The target is a DUF3617 family protein from an unclassified Hyphomicrobium.

Target sequence: MIAACVVNAMIGFAALPAQAADFAGTWAADLAQCKTGQDSQDAPLVLTAKGYDQHEAHCTFDGLKSSGAGEWSGKAACSIEGDQQSIDVTLTVSGDTLTLTEDGAARDLLRCP

Starting minibinder sequence: MVVFMLRTARRIERLLDEYEKSGKNPEERRRIIAALQLRASRLQIAMGKVDPKENAELIRYIREILARVRAVLNQ

The predicted pose of the binder on its target:
């Protein structure tokens, strides 16, 4: 009986998010952008578990939570071309497509090879 | 925010001019389109963060700029 309680407690700790590897990578509106440097206006999005960077924008996630298969949402603290913004972010991954929604503005991006 | 929106709109206007001057070079047009998409998205986000009653004229200008971008993106 006591061992079953320990097993149940360990099952409760399986709530670690699986978000880091699933959406991490380089993403671009056009695959020709994938090797473009971050100083160019057509730079790709570089996305990690901690945030993302794209041409003069640097965002750090403040608590992403999974909201279903292939979907994460939370807030991001961003520096966008020198302007500090807090935005609501949703990441949706379906195959090789990422939909990044920033304060309701959606962009569809392709996974870079 | 207002300074950011005006600066971004001016950058979009320059990109639209570059698009018109790019001729038929598909690589150059593609790069300009990618830049337009990014900056238009940032401008649209910023527009949602200002009081529309206090910024009606700015928002009208921004909406005109974004309409020009949509016309290019739908070609």
């Amino acid at each position: 009986m006591i061992a079953a309680c320990v097993v149940n407690a360990m099952i409760g700790f399986a709530a670690l998010p699986a978000q880091a590897a699933d959406f991490a990578g380089t993403w671009a509106a056009d695959l020709a952008q994938c090797k473009t440097g971050q100083d160019s206006q057509d730079a790709p999005l570089v996305l990690t578990a901690k945030g993302y960077d794209q041409h003069e924008a640097h965002c750090t996630f403040d608590g992403l939570k999974s909201s279903g298969a292939g979907e994460w949402s939370g807030k991001a603290a961003c520096s966008i071309e020198g302007d500090q913004q807090s935005i609501d972010v949703t990441l949706t991954v379906s195959g090789d497509t990422l939909t990044l929604t920033e304060d309701g503005a959606a962009r569809d991006l392709l996974r870079c090879p | 925010m207002v300074v950011f929106m005006l600066r971004t709109a001016r950058r979009i206007e320059r990109l639209l001019d570059e698009y018109e001057k790019s001729g038929k070079n598909p690589e150059e047009r593609r790069r300009i389109i990618a830049a337009l998409q990014l900056r238009a998205s940032r401008l649209q986000i910023a527009m949602g963060k200002v009081d529309p009653k206090e910024n009606a004229e700015l928002i009208r200008y921004i909406r005109e700029i974004l309409a020009r971008v949509r016309a290019v993106l739908n070609q």

All structures and binding effects described here are computed, not measured.

## Variant 1: L15→V

L15, in the binder's first helix, only grazes target Q41. With L15→V, computed binding falls sharply, and no reliable complex emerges. So faint a contact does not explain the loss; leucine may instead support the binder's own fold, and valine is a poorer helix former.

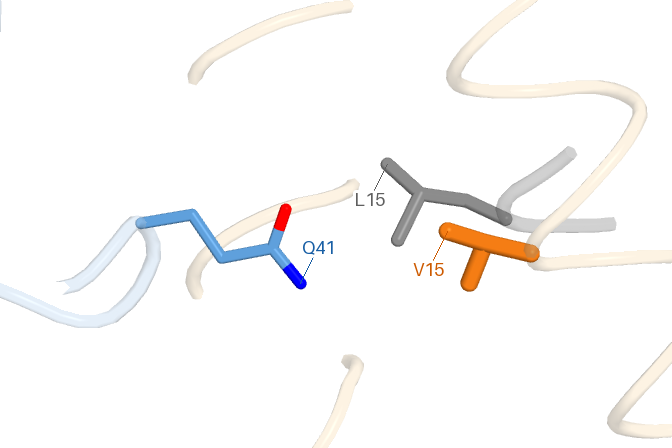
L15→V near target Q41, with the old side chain in gray, the new one in orange and target residues in blue. Each close-up shows one of several predicted models, with close polar atoms joined by dashes; the text goes by what most predictions agree on, which may be fewer bonds.

## Variant 2: L15→G + I45→L

This variant pairs L15→G, beside target Q41, with I45→L in the second helix, where isoleucine rests against target E102, D103 and A105. It comes out far behind in the prediction, with its placement uncertain. Glycine's flexibility could account for this, so leucine at 45 cannot be judged separately.

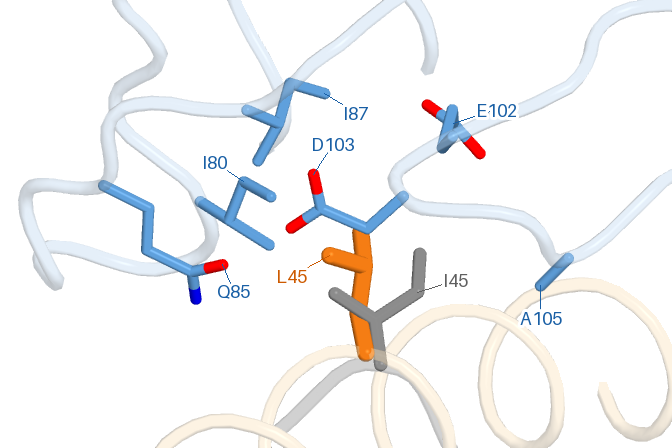
I45→L with target Q85, E102, D103 and A105.

## Variant 3: R11→Q + L38→D

Binder R11 forms salt bridges with target E56 and E81, while L38 lies against target Q54 and H55. The calculation strongly disfavors R11→Q + L38→D and finds no convincing binding mode. Removing a positive charge and adding a negative one probably both suit this acidic surface poorly.

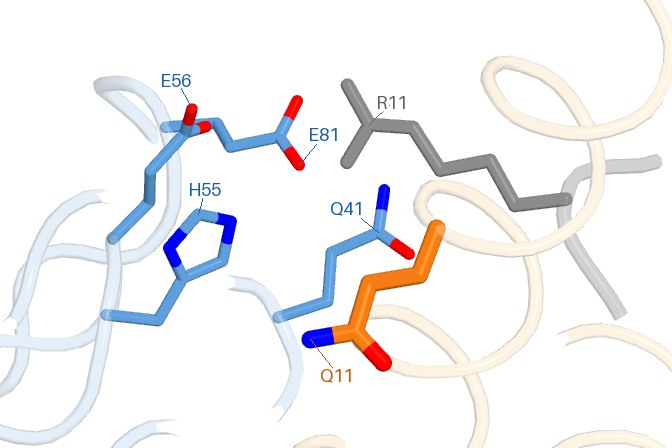
R11→Q with target Q41, H55, E56 and E81.

## Variant 4: A34→G + R39→V

In the second helix, A34 touches target Q33 and D42, and R39 hydrogen-bonds to target Q41 and H55 while pairing with E81. A34→G + R39→V is predicted to be damaging, leaving the docking unresolved. Valine cannot make arginine's polar bonds, and both substitutions may loosen the helix.

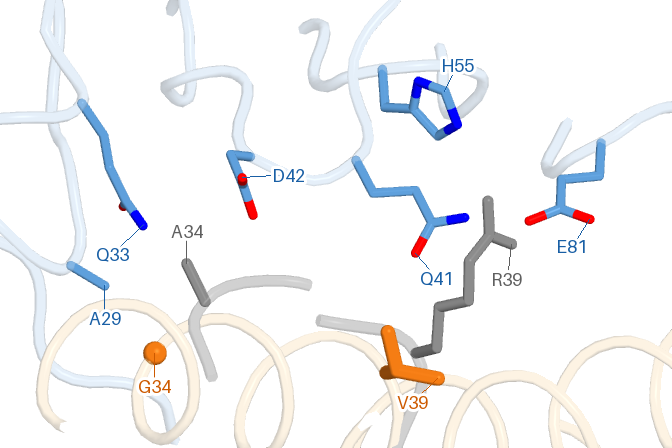
A34→G + R39→V with target Q33, Q41, D42, H55 and E81.

## Variant 5: Q37→S + R42→F

Binder Q37 merely brushes target A29. R42 hydrogen-bonds to the backbone of target Q54 and H55, leans on I80 and forms a salt bridge with E81. Computed binding goes down with Q37→S + R42→F, and no dependable arrangement is found. The lost arginine is the likelier cause, since phenylalanine offers neither charge nor hydrogen-bond donors.

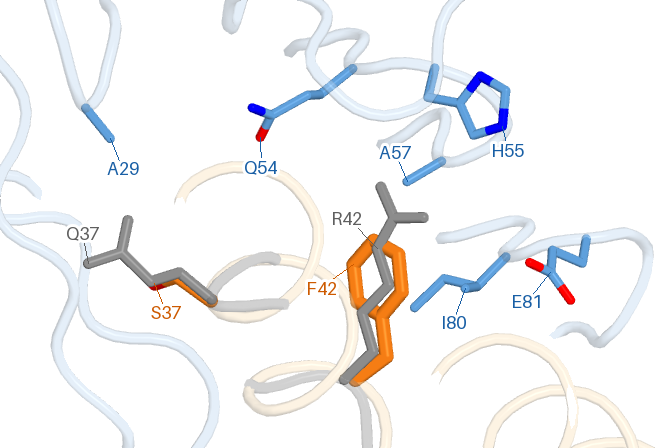
Q37→S + R42→F with target A29, Q54, H55, I80 and E81.

## Variant 6: F4→P

F4, early in the first helix, covers target I80, E81 and D83. F4→P falls far behind the baseline in the prediction, and its position on the target is unclear. Proline probably reaches too little of this patch and may distort the helix.

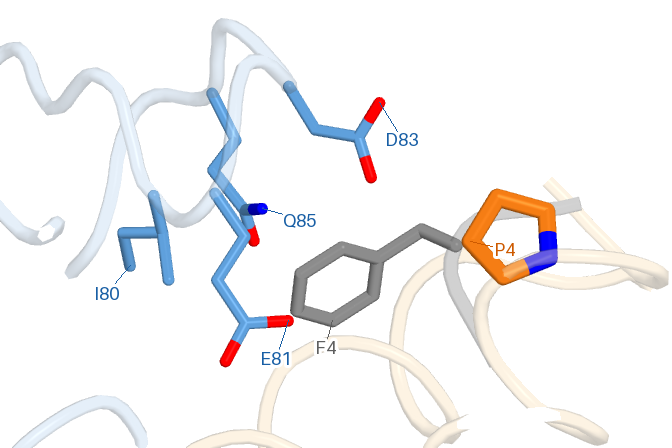
F4→P with target I80, E81, D83 and Q85.

## Variant 7: R7→L

Binder R7 donates a hydrogen bond to the backbone of target E81. R7→L is predicted to be highly damaging, and yields no trustworthy complex. Leucine's side chain cannot supply that bond, and the loss of positive charge beside an acidic loop may add to the cost.

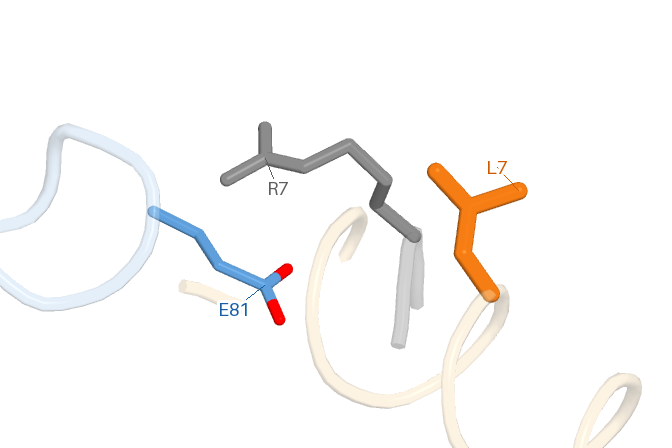
R7→L beside target E81.

## Variant 8: R42→L + I45→E

R42→L replaces the arginine linking target Q54, H55, I80 and E81, and I45→E replaces the isoleucine against target E102, D103 and A105. Computed binding drops steeply, with no well-defined orientation. Leucine, like phenylalanine, lacks arginine's polar bonds, and glutamate is probably repelled by its acidic neighbors.

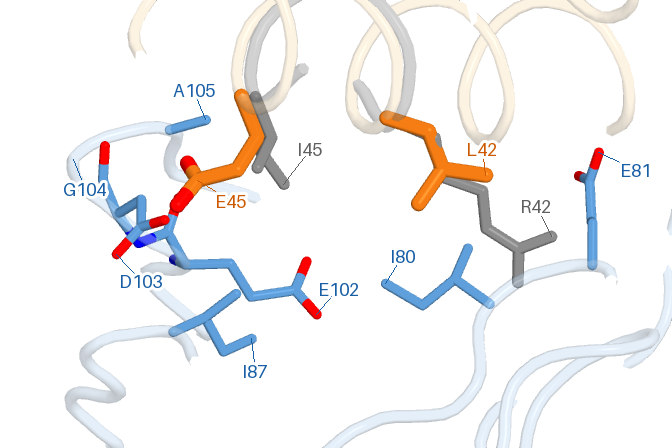
R42→L + I45→E laid onto the baseline's pose, with target I80, E81, E102 and D103.

## Variant 9: I45→R + I62→A

I45→R again alters the side chain facing target E102, D103 and A105, while I62→A affects a third-helix residue with no lasting target contact. The pair comes out ahead in the prediction and becomes the baseline.

R45 forms a salt bridge with target D103, hydrogen-bonds to Q85 and lies along I87 and E102. Elsewhere, binder R30 gains a salt bridge with target D30, while A62 stays out of the interface. Charge complementarity at 45 is a plausible explanation, although an indirect contribution from A62 cannot be excluded.

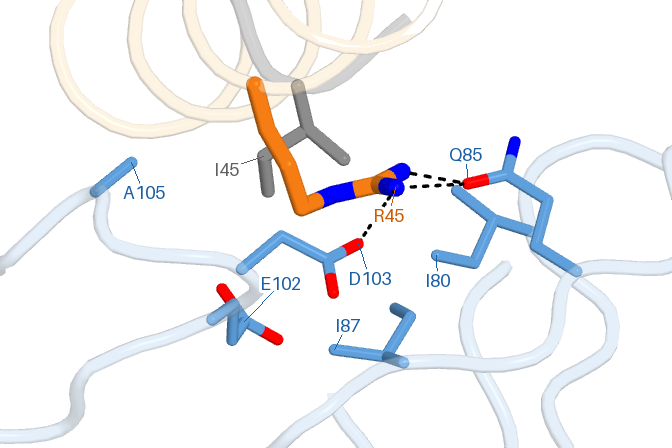
I45→R with target Q85, I87, E102 and D103.

## Variant 10: F4→M + T8→I

Binder F4 sits over target I80, E81 and D83, and T8 hydrogen-bonds to E81. F4→M + T8→I is favored by the calculation, and both substitutions are carried forward.

M4 keeps contact with target I80 and D83, I8 nestles against E81, and binder M1 gains a backbone hydrogen bond to D83. Binder R39 and K49 lose hydrogen bonds to target Q41 and the S86 backbone, respectively, and R45 leaves I87. A closer nonpolar fit may outweigh the lost bonds, but neither substitution can be credited alone.

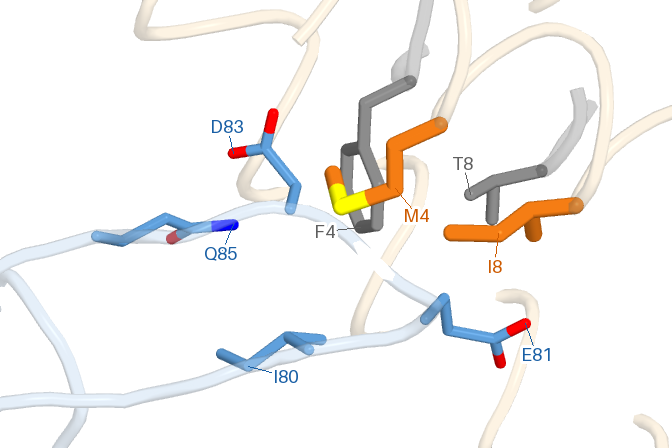
F4→M + T8→I with target I80, E81, D83 and Q85.

## Variant 11: R11→W

R11→W acts on the binder arginine that bridges target E56 and E81. The calculation heavily disfavors it and cannot place the binder with confidence. With only this residue changed, the result suggests that a bulky neutral ring is no substitute for a flexible cation between these carboxylates.

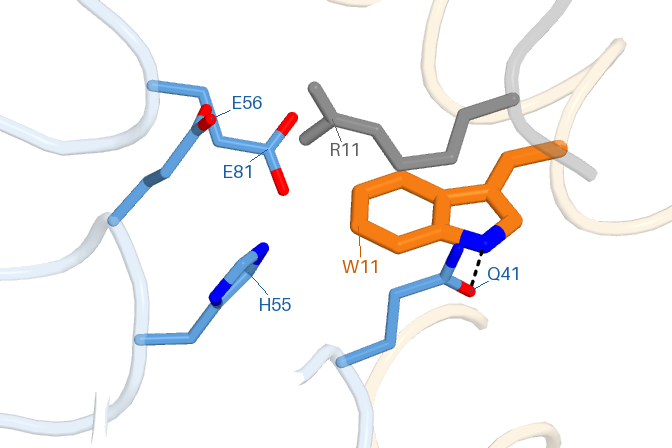
R11→W with target Q41, H55, E56 and E81.

## Variant 12: I8→K + L15→S

In the first helix, I8 rests on target E81 and L15 skims target Q41. I8→K + L15→S is predicted to be severely damaging, and the docking becomes uncertain. Lysine might seem a natural partner for E81, but its effect is confounded by another replacement of the apparently sensitive L15.

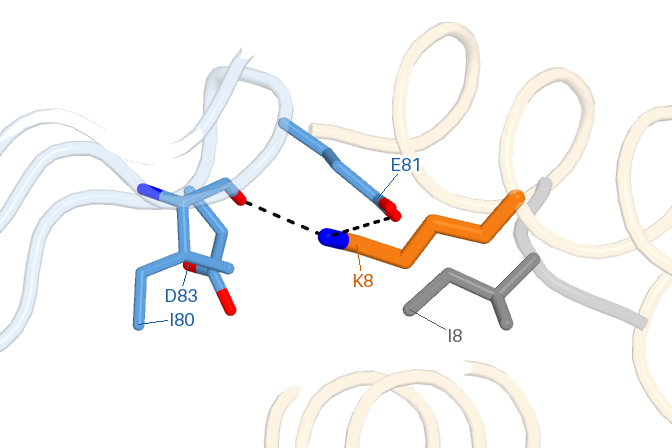
I8→K with target I80, E81 and D83.

## Variant 13: R11→S + R45→N

Binder R11 pairs with target E56 and E81; R45 pairs with target D103, hydrogen-bonds to Q85 and touches E102. With R11→S + R45→N, computed binding goes down substantially.

S11 makes only glancing contact with target Q41, and N45 hydrogen-bonds to the E102 backbone. Binder R39 trades target H55 for Q41, and R42 loses its bond to the Q54 backbone. These short, neutral replacements apparently cannot compensate for the missing salt bridges.

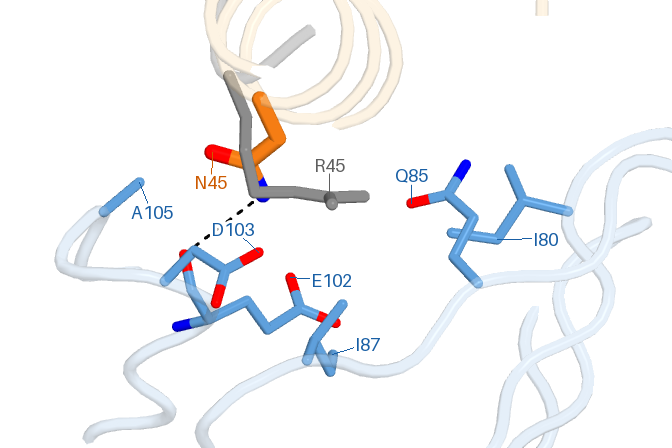
R45→N with target Q85, E102, D103 and A105.

## Variant 14: L15→F + A35→V

Binder L15 and A35 both meet target Q41, the leucine only lightly. L15→F + A35→V ends up far behind in the prediction, without a credible bound structure. Valine may crowd Q41, or position 15 may accept a larger side chain no better than a smaller one.

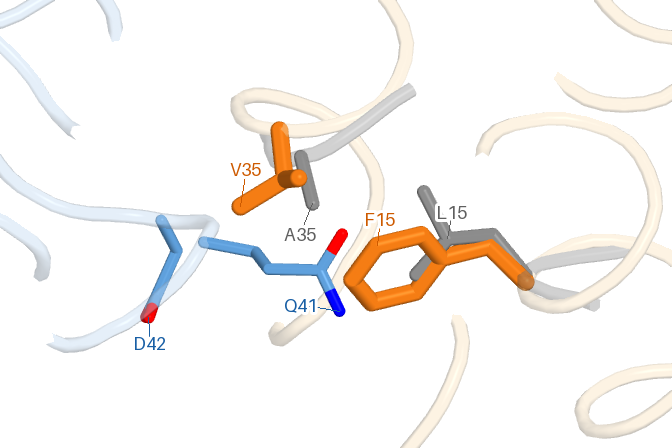
L15→F + A35→V laid onto the baseline's pose, with target Q41 and D42.

## Variant 15: S41→Y

Binder S41, in the second helix, scarcely reaches target R107. S41→Y is predicted to be advantageous and joins the baseline.

Y41 hydrogen-bonds to target E102 and the A105 backbone, and lies against A105 and R107. Binder R45 also gains contact with A105, R7 settles against target E81, and R11 bonds to target Q41. Tyrosine probably spans a gap that serine left open, its ring providing surface and its hydroxyl a polar anchor.

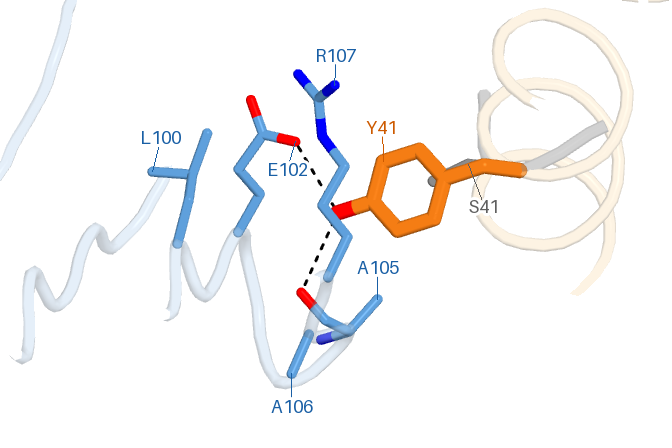
S41→Y with target E102, A105 and R107.

## Variant 16: R31→E + R45→H

Binder R31 forms a salt bridge with target D42, while R45 engages target Q85, E102, D103 and A105. R31→E + R45→H is strongly disfavored by the calculation, and no clear binding mode remains. Glutamate likely repels D42, and the shorter, mostly neutral histidine is a poor partner for D103.

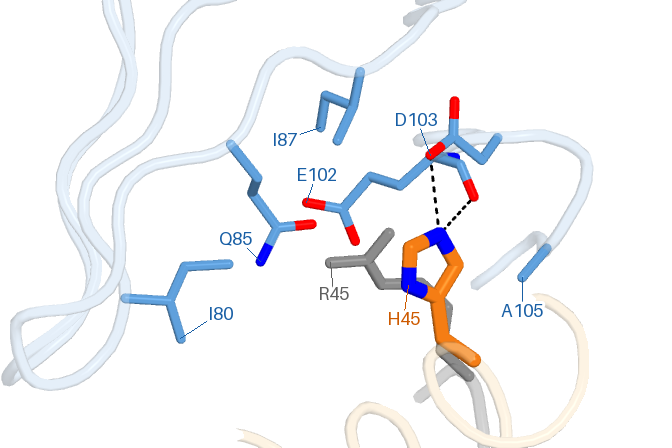
R45→H with target Q85, E102, D103 and A105.

## Variant 17: Y41→D + R45→N

Binder Y41 contacts target E102, A105 and R107, next to the salt bridge between R45 and target D103. Computed binding plunges with Y41→D + R45→N, and the complex is not reliably modelled. Aspartate gives up the ring and brings negative charge near E102, while asparagine cannot form a salt bridge; both probably contribute.

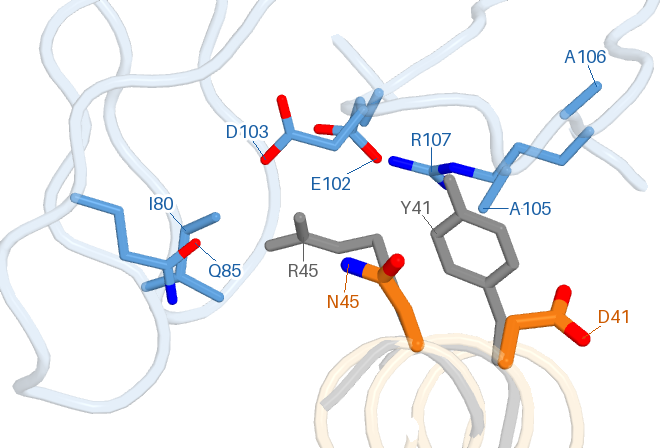
Y41→D + R45→N laid onto the baseline's pose, with target E102, D103, A105 and R107.

## What the target favors

The best design is variant 15, which carries F4→M + T8→I + S41→Y + I45→R + I62→A. It comes out far ahead of the starting design in the prediction, with a confidently modelled interface.

Final sequence: MVVMMLRIARRIERLLDEYEKSGKNPEERRRIIAALQLRAYRLQRAMGKVDPKENAELIRYAREILARVRAVLNQ

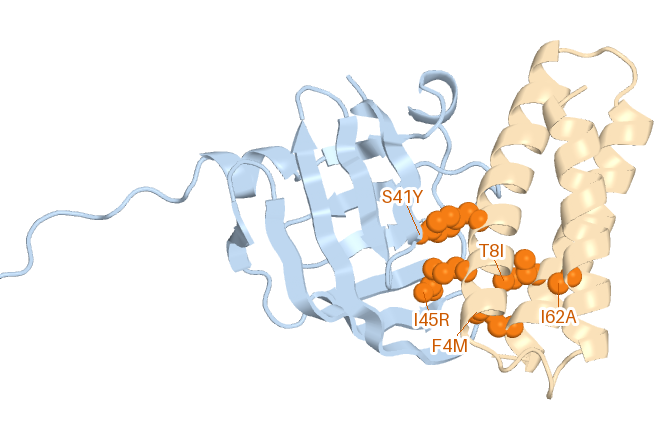
The final complex, with the target in pale blue, the binder in pale orange and side chains that differ from the start as orange spheres.

The predictions favor a binder whose first two helices present long, positive side chains to an acidic surface. In the final model, binder R11, R39 and R42 converge on target E81, R7 pairs with E56, R31 with D42, and R45 and K49 with D103. Only R7 and R11 are tested by single substitutions that remove the arginine, so the evidence for the others is less direct.

Around these charges, the calculation favors methionine at 4 together with isoleucine at 8 over target I80 to D83, and tyrosine at 41 against target E102, A105 and R107. The small A34 and A35 and the nonpolar L38 complete the contact with target Q33, Q41 and Q54. L15 is best kept, since every variant replacing it falls far behind in the prediction, for reasons its contacts do not reveal.

The predictions argue against neutralizing the interface arginines, placing acidic residues opposite the target's carboxylates, and introducing proline or glycine into the binding helices.